The surface covered on the transcriptional regulator MraZ from Deinococcus radiodurans spanned helices, strands and loops, and mixed acidic, basic and nonpolar side chains. The binder was an antibody Fv. Structures and outcomes were all computed, so every statement about binding is a prediction, not a measurement.

Target sequence: MPFGEYPYTIDDKGRVVMPPAFREFVEDGLILTRGMEGCLYAFPLPGWKRVEEQLEGLPLTDAGSRAFVRFFYSGASKARLDNQSRVSIPQTLRAFAGLDSDVIVAGAPGRLEFWNPQRWEAAIAAVQAEPPQPDLLANFVA

Starting design: VH: QITLKESGPTLVKPTQTLTLTCTVSGFSRNIRAVHWIRQPPGKALEWLGVIYGKGDTEYNAAFMSRLTITKDNSKNQVVLTMNNMDPVDTATYYCARDGNWHDGPAYWGQGTLVTVSS VL: DIQMTQSPSSLSASVGDRVTITCKASQDVKHNVAWYQQKPGKAPKLLIYDASTRLTGVPDRFSGSGYGTDFTFTISSLQPEDIATYFCQQDWGLRWTFGQGTKLEIK

A model of the two together, with the target as the first chain:
């Protein structure tokens, strides 16, 4: 599982150097798409199989499920690391996530996340101000 | 300077199991996926499956019941096993690998013709 | 699975002609299409990836374009050494699929 958060920069062509800690995780390629909190998600290609299976299992008769599938699939873009271990982020995804010059690359279970730094700080601050409800933590072992 | 070479039997009898080995040379520190593709004589390319750097696999649904791809990193080898061969499985079998970003999926082996005949 | 429908199946052209081959995906594959050249008895050779990017060393006369479902491969001025079969391939999904091929001959 990828761990940590790393501040990096994005160039004017939309390229971000992948933190060394995450390069093996996405060595076979990755899928970039829109994240739930205005960030980007990045899935290694093998991990995308589970995402596809979960999305295909959603009921097509449910409007919420169709909207979610559109949100996730229509934003998806396949990418690879280049010779300098950089990933190119499409302009539409950069606009969605507010990625301009600085970016936080963060590890999460089964994925990486790309964040606008101000949005990242706000997301962390929001958790501190309103911790998860007890039923969400019911099975958490600390 | 990544190269791939397929090796294994060129003749297999119906119902037998085919085992092909892809030996990868010029190995980069960055592990890349290895694909198996076949081409029946005079026909289109058929993708069979892939094994990723961490060992996860994905298979063409038409073949997944009789197809297994494994790897041995100590030998730089990827192995295709295909059960219950039939004359329609006669084809040239290729292994192929992604290169670095500028090369894309540019590295193909020379291929090996496997004939399935009694 | 994503199907790639390629046309025409065969094509005859003169040296110097502009040659166009098309490929249609059964669903949106974004830019994730490659084009290959295959000569008899040889493995496929990658020419174009990500719809329009030429592999290093591929002559300028080869080009590709398209997005989504409709893709075009063009040889701007056909040369004698371009006799081959050409294939499109999608790599958007986890499972690659190939077009049926276009056999190119010189008149």
């Amino acid at each position: 599982m990828p761990f940590g958060e790393y501040p990096y920069t994005i160039d004017d062509k939309g390229r971000v150097v992948m933190p060394p800690a995450f390069r093996e995780f996405v060595e076979d390629g990755l899928i970039l798409t829109r994240g739930m909190e205005g960030c980007l998600y990045a899935f290694p290609l093998p991990g995308w199989k589970r995402v596809e299976e979960q999305l295909e299992g959603l009921p097509l008769t449910d409007a919420g499920s169709r909207a979610f599938v559109r949100f996730f699939y229509s934003g998806a873009s396949k990418a690879r690391l280049d010779n300098q271990s950089r990933v190119s982020i499409p302009q539409t995804l950069r606009a969605f996530a507010g990625l301009d010059s600085d970016v936080i690359v963060a590890g999460a279970p089964g994925r990486l996340e790309f964040w606008n730094p101000q949005r990242w700080e706000a997301a962390i601050a929001a958790v501190q101000a309103e911790p998860p409800q007890p039923d969400l933590l019911a099975n958490f072992v600390a | 300077q990544i190269t791939l070479k397929e090796s294994g039997p060129t003749l297999v009898k119906p119902t037998q199991t085919l085992t092909l080995t892809c030996t990868v040379s010029g190995f980069s520190r960055n592990i890349r996926a290895v694909h198996w593709i076949r081409q029946p004589p005079g026909k289109a390319l058929e993708w069979l499956g892939v094994i990723y750097g961490k060992g996860d696999t994905e298979y063409n649904a038409a073949f997944m019941s009789r197809l297994t791809i494994t790897k041995d990193n100590s030998k730089n080898q990827v192995v295709l096993t295909m059960n219950n061969m039939d004359p329609v499985d006669t084809a040239t079998y290729y292994c192929a690998r992604d290169g670095n970003w500028h090369d894309g999926p540019a590295y193909w082996g020379q291929g090996t013709l496997v004939t399935v005949s009694s | 699975d994503i199907q790639m429908t390629q046309s025409p199946s065969s094509l005859s052209a003169s040296v110097g002609d502009r040659v166009t081959i098309t490929c249609k995906a059964s669903q949106d594959v974004k830019h994730n299409v490659a084009w290959y050249q295959q000569k008899p008895g040889k493995a496929p050779k990658l020419l174009i990836y990500d719809a329009s990017t030429r592999l290093t060393g591929v002559p300028d006369r080869f080009s590709g374009s398209g997005y989504g479902t409709d893709f075009t491969f063009t040889i701007s001025s056909l040369q004698p050494e371009d006799i081959a079969t050409y294939f499109c391939q999608q790599d958007w999904g986890l499972r690659w699929t190939f077009g049926q091929g276009t056999k190119l001959e010189i008149k």

Numbering is sequential along each chain. Antibody residues are marked heavy or light, and unmarked residues belong to MraZ. Each mutant was built from and compared with the current lead, initially the starting design.

Mutant 1, heavy K54→N in CDR-H2, ranked about level with the starting design and was not retained. The lysine had lain against E24 and formed a salt bridge with it, whereas asparagine only grazed P46. That charge pair therefore appeared dispensable.

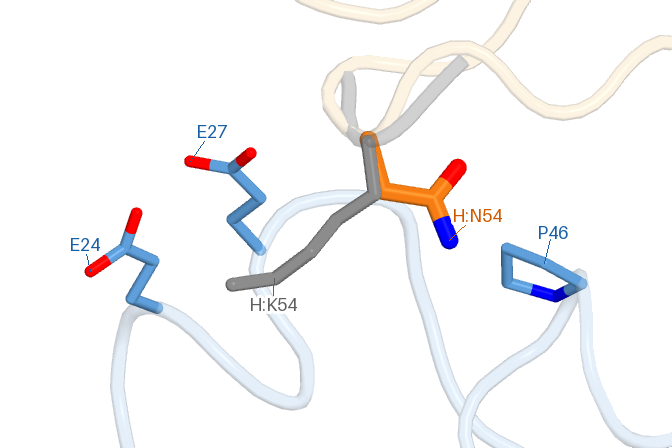
Heavy K54→N near E24, E27 and P46, with the old side chain gray, the new one orange and target residues blue. Only one of the repeated predictions is pictured each time, with dashes for its possible hydrogen bonds; the text goes by what most predictions agree on, which may be fewer bonds.

Mutant 2, heavy A33→V in CDR-H1, was predicted to diminish binding. The alanine had rested against D28 and hydrogen-bonded to it through its backbone. No reliable pose emerged with valine, whose branched side chain may have crowded this close approach.

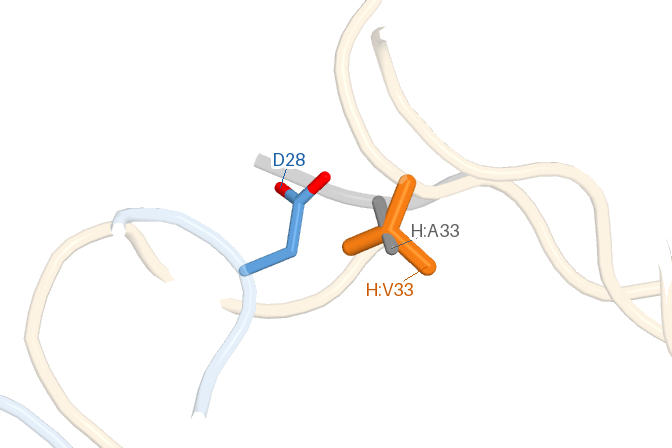
Heavy A33→V beside target D28.

With heavy Y52→R in CDR-H2, mutant 3 ranked far worse. The tyrosine had covered D28, L45 and P46, but the mutant could not be placed with confidence. A flexible, charged side chain was probably a poor replacement for a ring on this largely nonpolar patch.

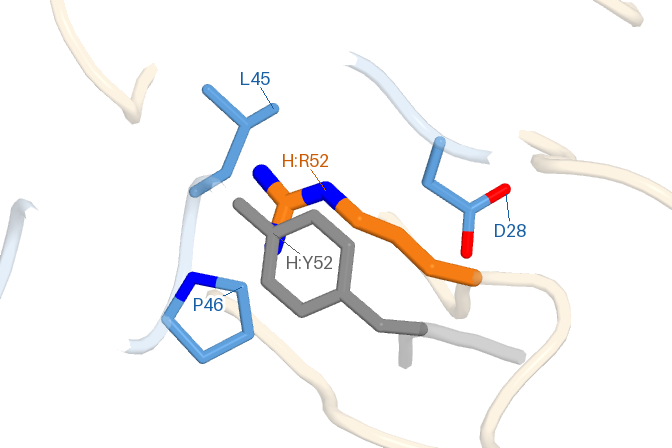
Heavy Y52→R with target D28, L45 and P46.

Mutant 4 combined heavy E58→R, heavy N100→V and light D50→N, and was expected to hurt binding severely. The original residues, in CDR-H2, CDR-H3 and CDR-L2, had respectively supplied a salt bridge to K49, a hydrogen bond to N83 and a salt bridge to R80. Repulsion from K49 was plausible, but the pose was uncertain and no single substitution could be blamed.

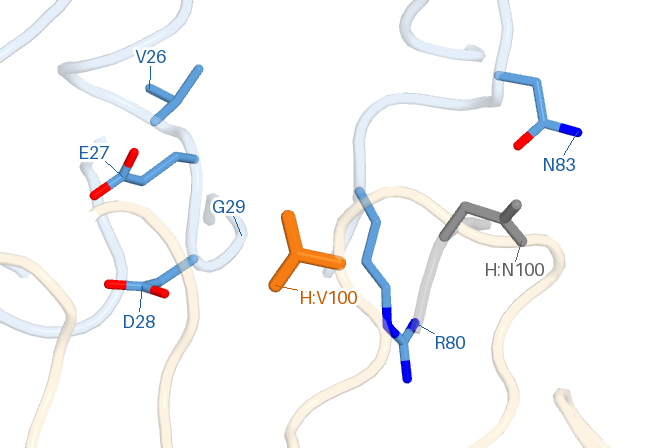
Heavy N100→V, overlaid on the earlier design's pose, near target E27, D28, R80 and N83.

Mutant 5 carried heavy Y52→F, heavy D56→V and heavy N100→D; it ranked better and became the current lead. Phenylalanine preserved the ring contacts, and valine stayed against P46, arguably a better match for proline than a carboxylate. Heavy D100 had no stable partner, but heavy W101 reached N83 and the heavy T57 backbone hydrogen-bonded to K49. Heavy K54 and heavy E58 lost packing while keeping their salt bridges. The gain belonged to the combination.

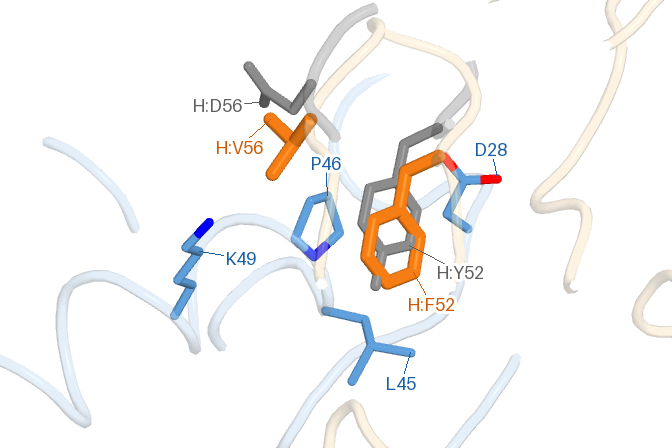
Heavy Y52→F and heavy D56→V with target D28, L45, P46 and K49.

In mutant 6, with heavy E58→D and light R95→G, the modelled interface deteriorated. The shorter acid still paired with K49, but glycine removed a CDR-L3 salt bridge to E52. Hydrogen bonds from heavy T57 to K49 and from light K30 to S74 also disappeared. Either substitution could have contributed.

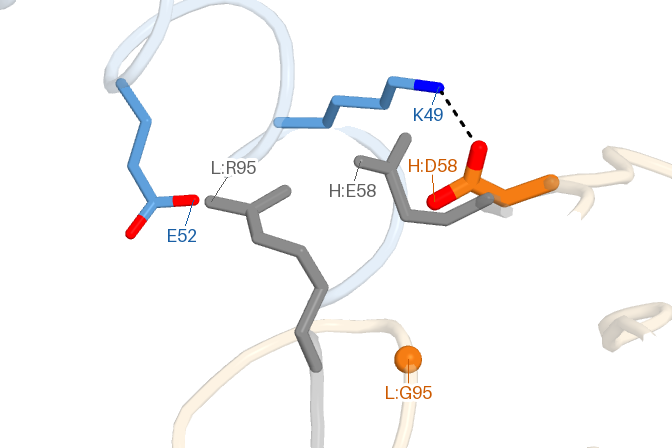
Heavy E58→D and light R95→G with target K49 and E52.

Mutant 7, heavy F52→Y with heavy W101→T, was predicted to be harmful. Tyrosine met the same residues as phenylalanine. In CDR-H3, however, tryptophan had spanned R80, L81, D82 and N83, while threonine reached only D82. Reduced coverage of this loop was a likely cause, though it was not tested alone.

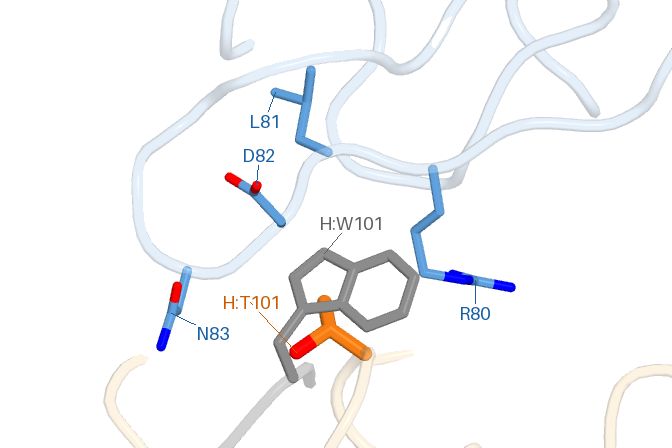
Heavy W101→T beside target R80, L81, D82 and N83.

Mutant 8 repeated heavy K54→N, which was now predicted to boost binding and was carried forward. Asparagine gave up the E24 salt bridge and settled against P46. Heavy R32 gained packing with E27 and heavy A33 with D28, while N83 exchanged contact with heavy W101 for a hydrogen bond to heavy H102. The contrast with mutant 1 suggested that the benefit depended on the substitutions from mutant 5.

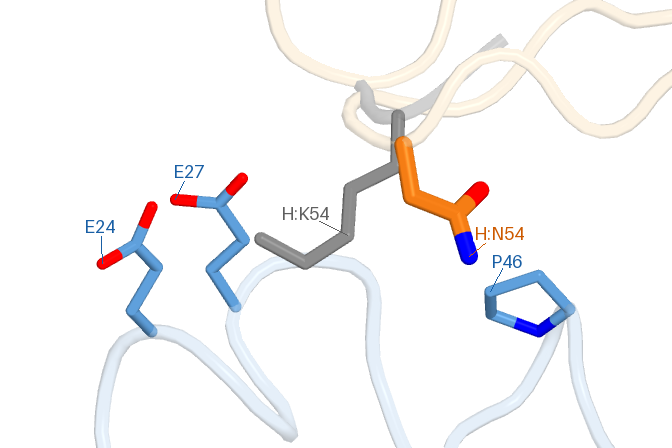
Heavy K54→N with target E24, E27 and P46.

Heavy N30→R and heavy W101→Y together made mutant 9, which ranked far better and became the current lead. In CDR-H1, arginine replaced a hydrogen bond to E27 with a salt bridge and lay against E24, which also paired with heavy R29. Tyrosine covered D82 and N83, giving up R80 and L81, while heavy H102 left N83 and bonded to R80 through its backbone. Better charge matching may have outweighed a new approach of heavy R32 to the like-charged R80, but the two substitutions were not separated.

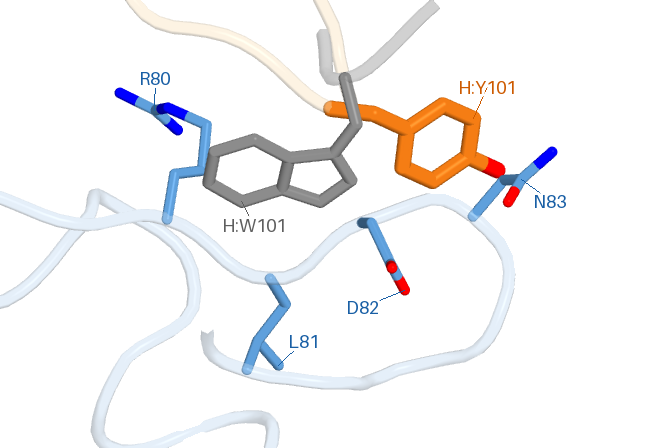
Heavy W101→Y beside target R80, L81, D82 and N83.

Mutant 10, heavy F52→D, was predicted to diminish binding sharply and yielded no dependable pose. Aspartate presumably left L45 and P46 uncovered while bringing negative charge near D28. With mutant 3, this suggested that the site preferred a ring to a charge of either sign.

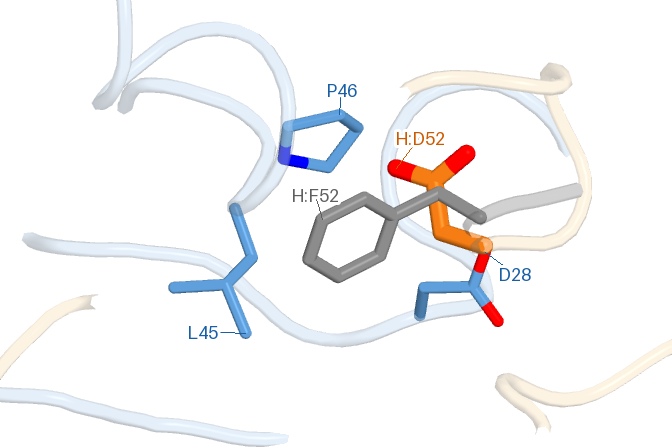
Heavy F52→D, overlaid on the earlier design's pose, with target D28, L45 and P46.

Mutant 11 introduced heavy R32→K, heavy F52→Y and light N32→W, and the modelled interface deteriorated greatly. The CDR-H1 arginine had hydrogen-bonded to the E27 backbone and formed a salt bridge with D28; lysine scarcely reached either. Tyrosine kept the ring contacts and the CDR-L1 tryptophan leaned on K78, but heavy T57 lost its bond to K49. Charge alone may not have replaced arginine's branched hydrogen-bonding group.

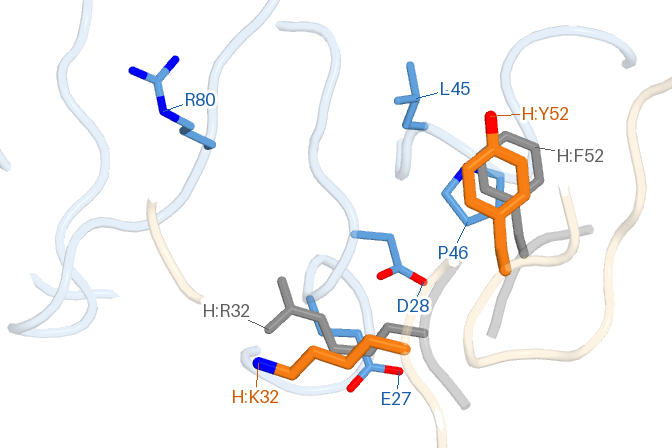
Heavy F52→Y and heavy R32→K with target E27, D28, L45, P46 and R80.

Mutant 12, heavy A33→K with light W92→Y, was expected to be very harmful. Lysine kept the D28 contacts and added a hydrogen bond, but put positive charge close to K78 and R80. In CDR-L3, tyrosine only brushed A76 and K78, where tryptophan had sat closely. Repulsion and lost packing were both plausible causes.

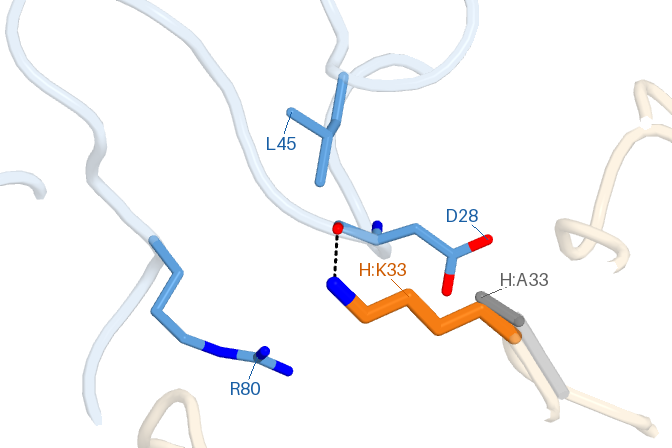
Heavy A33→K among target D28, L45 and R80.

With heavy E58→W and heavy D103→E, mutant 13 ranked far worse. Tryptophan contacted P46 and K49 and hydrogen-bonded to the P46 backbone, but could not keep the K49 salt bridge. In CDR-H3, the longer acid lost aspartate's packing with K78 and salt bridge to R80. Links from heavy R29 to E24 and heavy T57 to K49 also vanished. The new contacts apparently did not compensate.

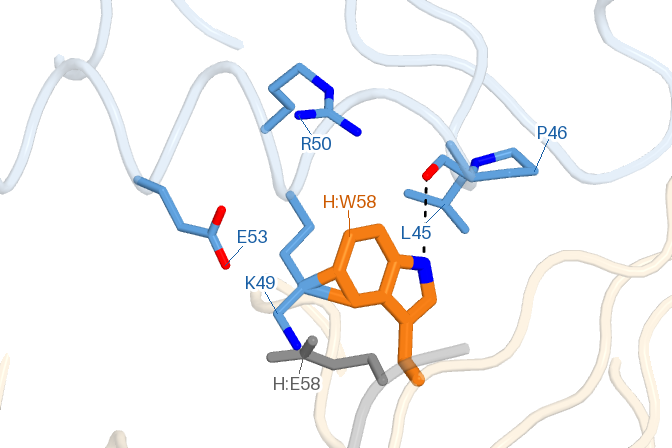
Heavy E58→W near target L45, P46, K49, R50 and E53.

Mutant 14 combined heavy R29→Q, heavy A33→G and light L94→F, and was predicted to diminish binding greatly. In the current lead, the arginine paired with E24, the alanine met D28, and the CDR-L3 leucine lay against L45 and K49. Without a trustworthy model of the complex, lost charge, added flexibility and crowding remained only possibilities.

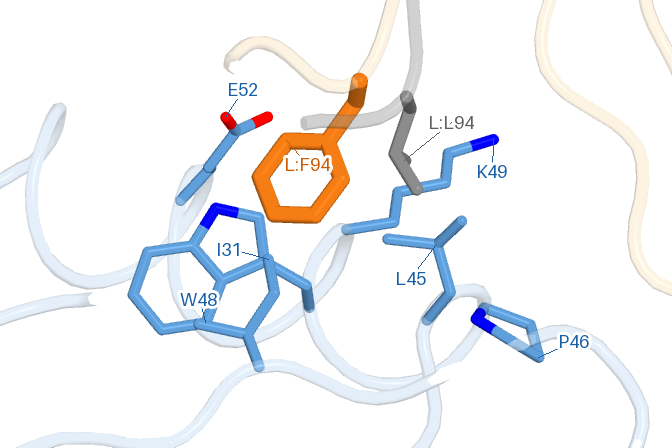
Light L94→F, overlaid on the earlier design's pose, near target L45, W48 and K49.

Mutant 15, carrying heavy R32→K, heavy F52→Y and heavy Y101→N, ranked far worse. Lysine again made little contact with E27 and D28, and heavy T57 again lost its bond, although heavy Y52 kept the ring contacts. Asparagine traded coverage of D82 and N83 for a hydrogen bond to the N83 backbone. The resemblance to mutant 11 cast suspicion on the shared substitutions, particularly the lysine, without isolating either.

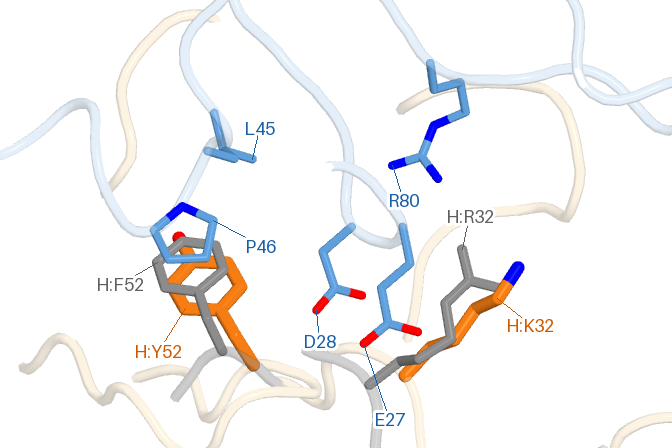
Heavy F52→Y and heavy R32→K beside target E27, D28, L45, P46 and R80.

The best design overall was mutant 9, which ranked far better than the start and had a confidently predicted interface. It carried heavy N30→R, heavy Y52→F, heavy K54→N, heavy D56→V, heavy N100→D and heavy W101→Y.

Final sequence: VH: QITLKESGPTLVKPTQTLTLTCTVSGFSRRIRAVHWIRQPPGKALEWLGVIFGNGVTEYNAAFMSRLTITKDNSKNQVVLTMNNMDPVDTATYYCARDGDYHDGPAYWGQGTLVTVSS VL: DIQMTQSPSSLSASVGDRVTITCKASQDVKHNVAWYQQKPGKAPKLLIYDASTRLTGVPDRFSGSGYGTDFTFTISSLQPEDIATYFCQQDWGLRWTFGQGTKLEIK

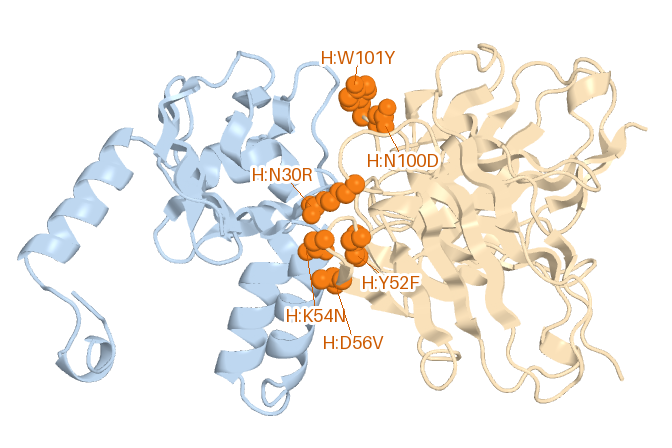
The final complex, with MraZ pale blue, the antibody pale orange and side chains that differ from the start as orange spheres.

The predictions favored charges matched to each part of the surface. Arginines at heavy 29, 30 and 32 faced the acidic E24, E27 and D28, while heavy E58 paired with K49 and heavy D98 and heavy D103 with R80. A small side chain at heavy 33 suited the close approach to D28, which hydrogen-bonded to the backbones of heavy A33 and heavy G53.

Around L45 and P46, the favored arrangement was an aromatic ring at heavy 52, supported by uncharged heavy N54, heavy V56 and light L94. Further rings covered D82 and N83 from heavy 101, and A76 and K78 from light 92.

Single substitutions argued against a charge at heavy 52 and valine at heavy 33. Combined substitutions argued, less directly, against lysine at heavy 32 or 33, small residues at heavy 101, a smaller ring at light 92, and disturbing the acids facing K49 and R80. Keeping a residue's charge did not guarantee keeping its modelled contacts, so side-chain length and shape appeared to matter as well.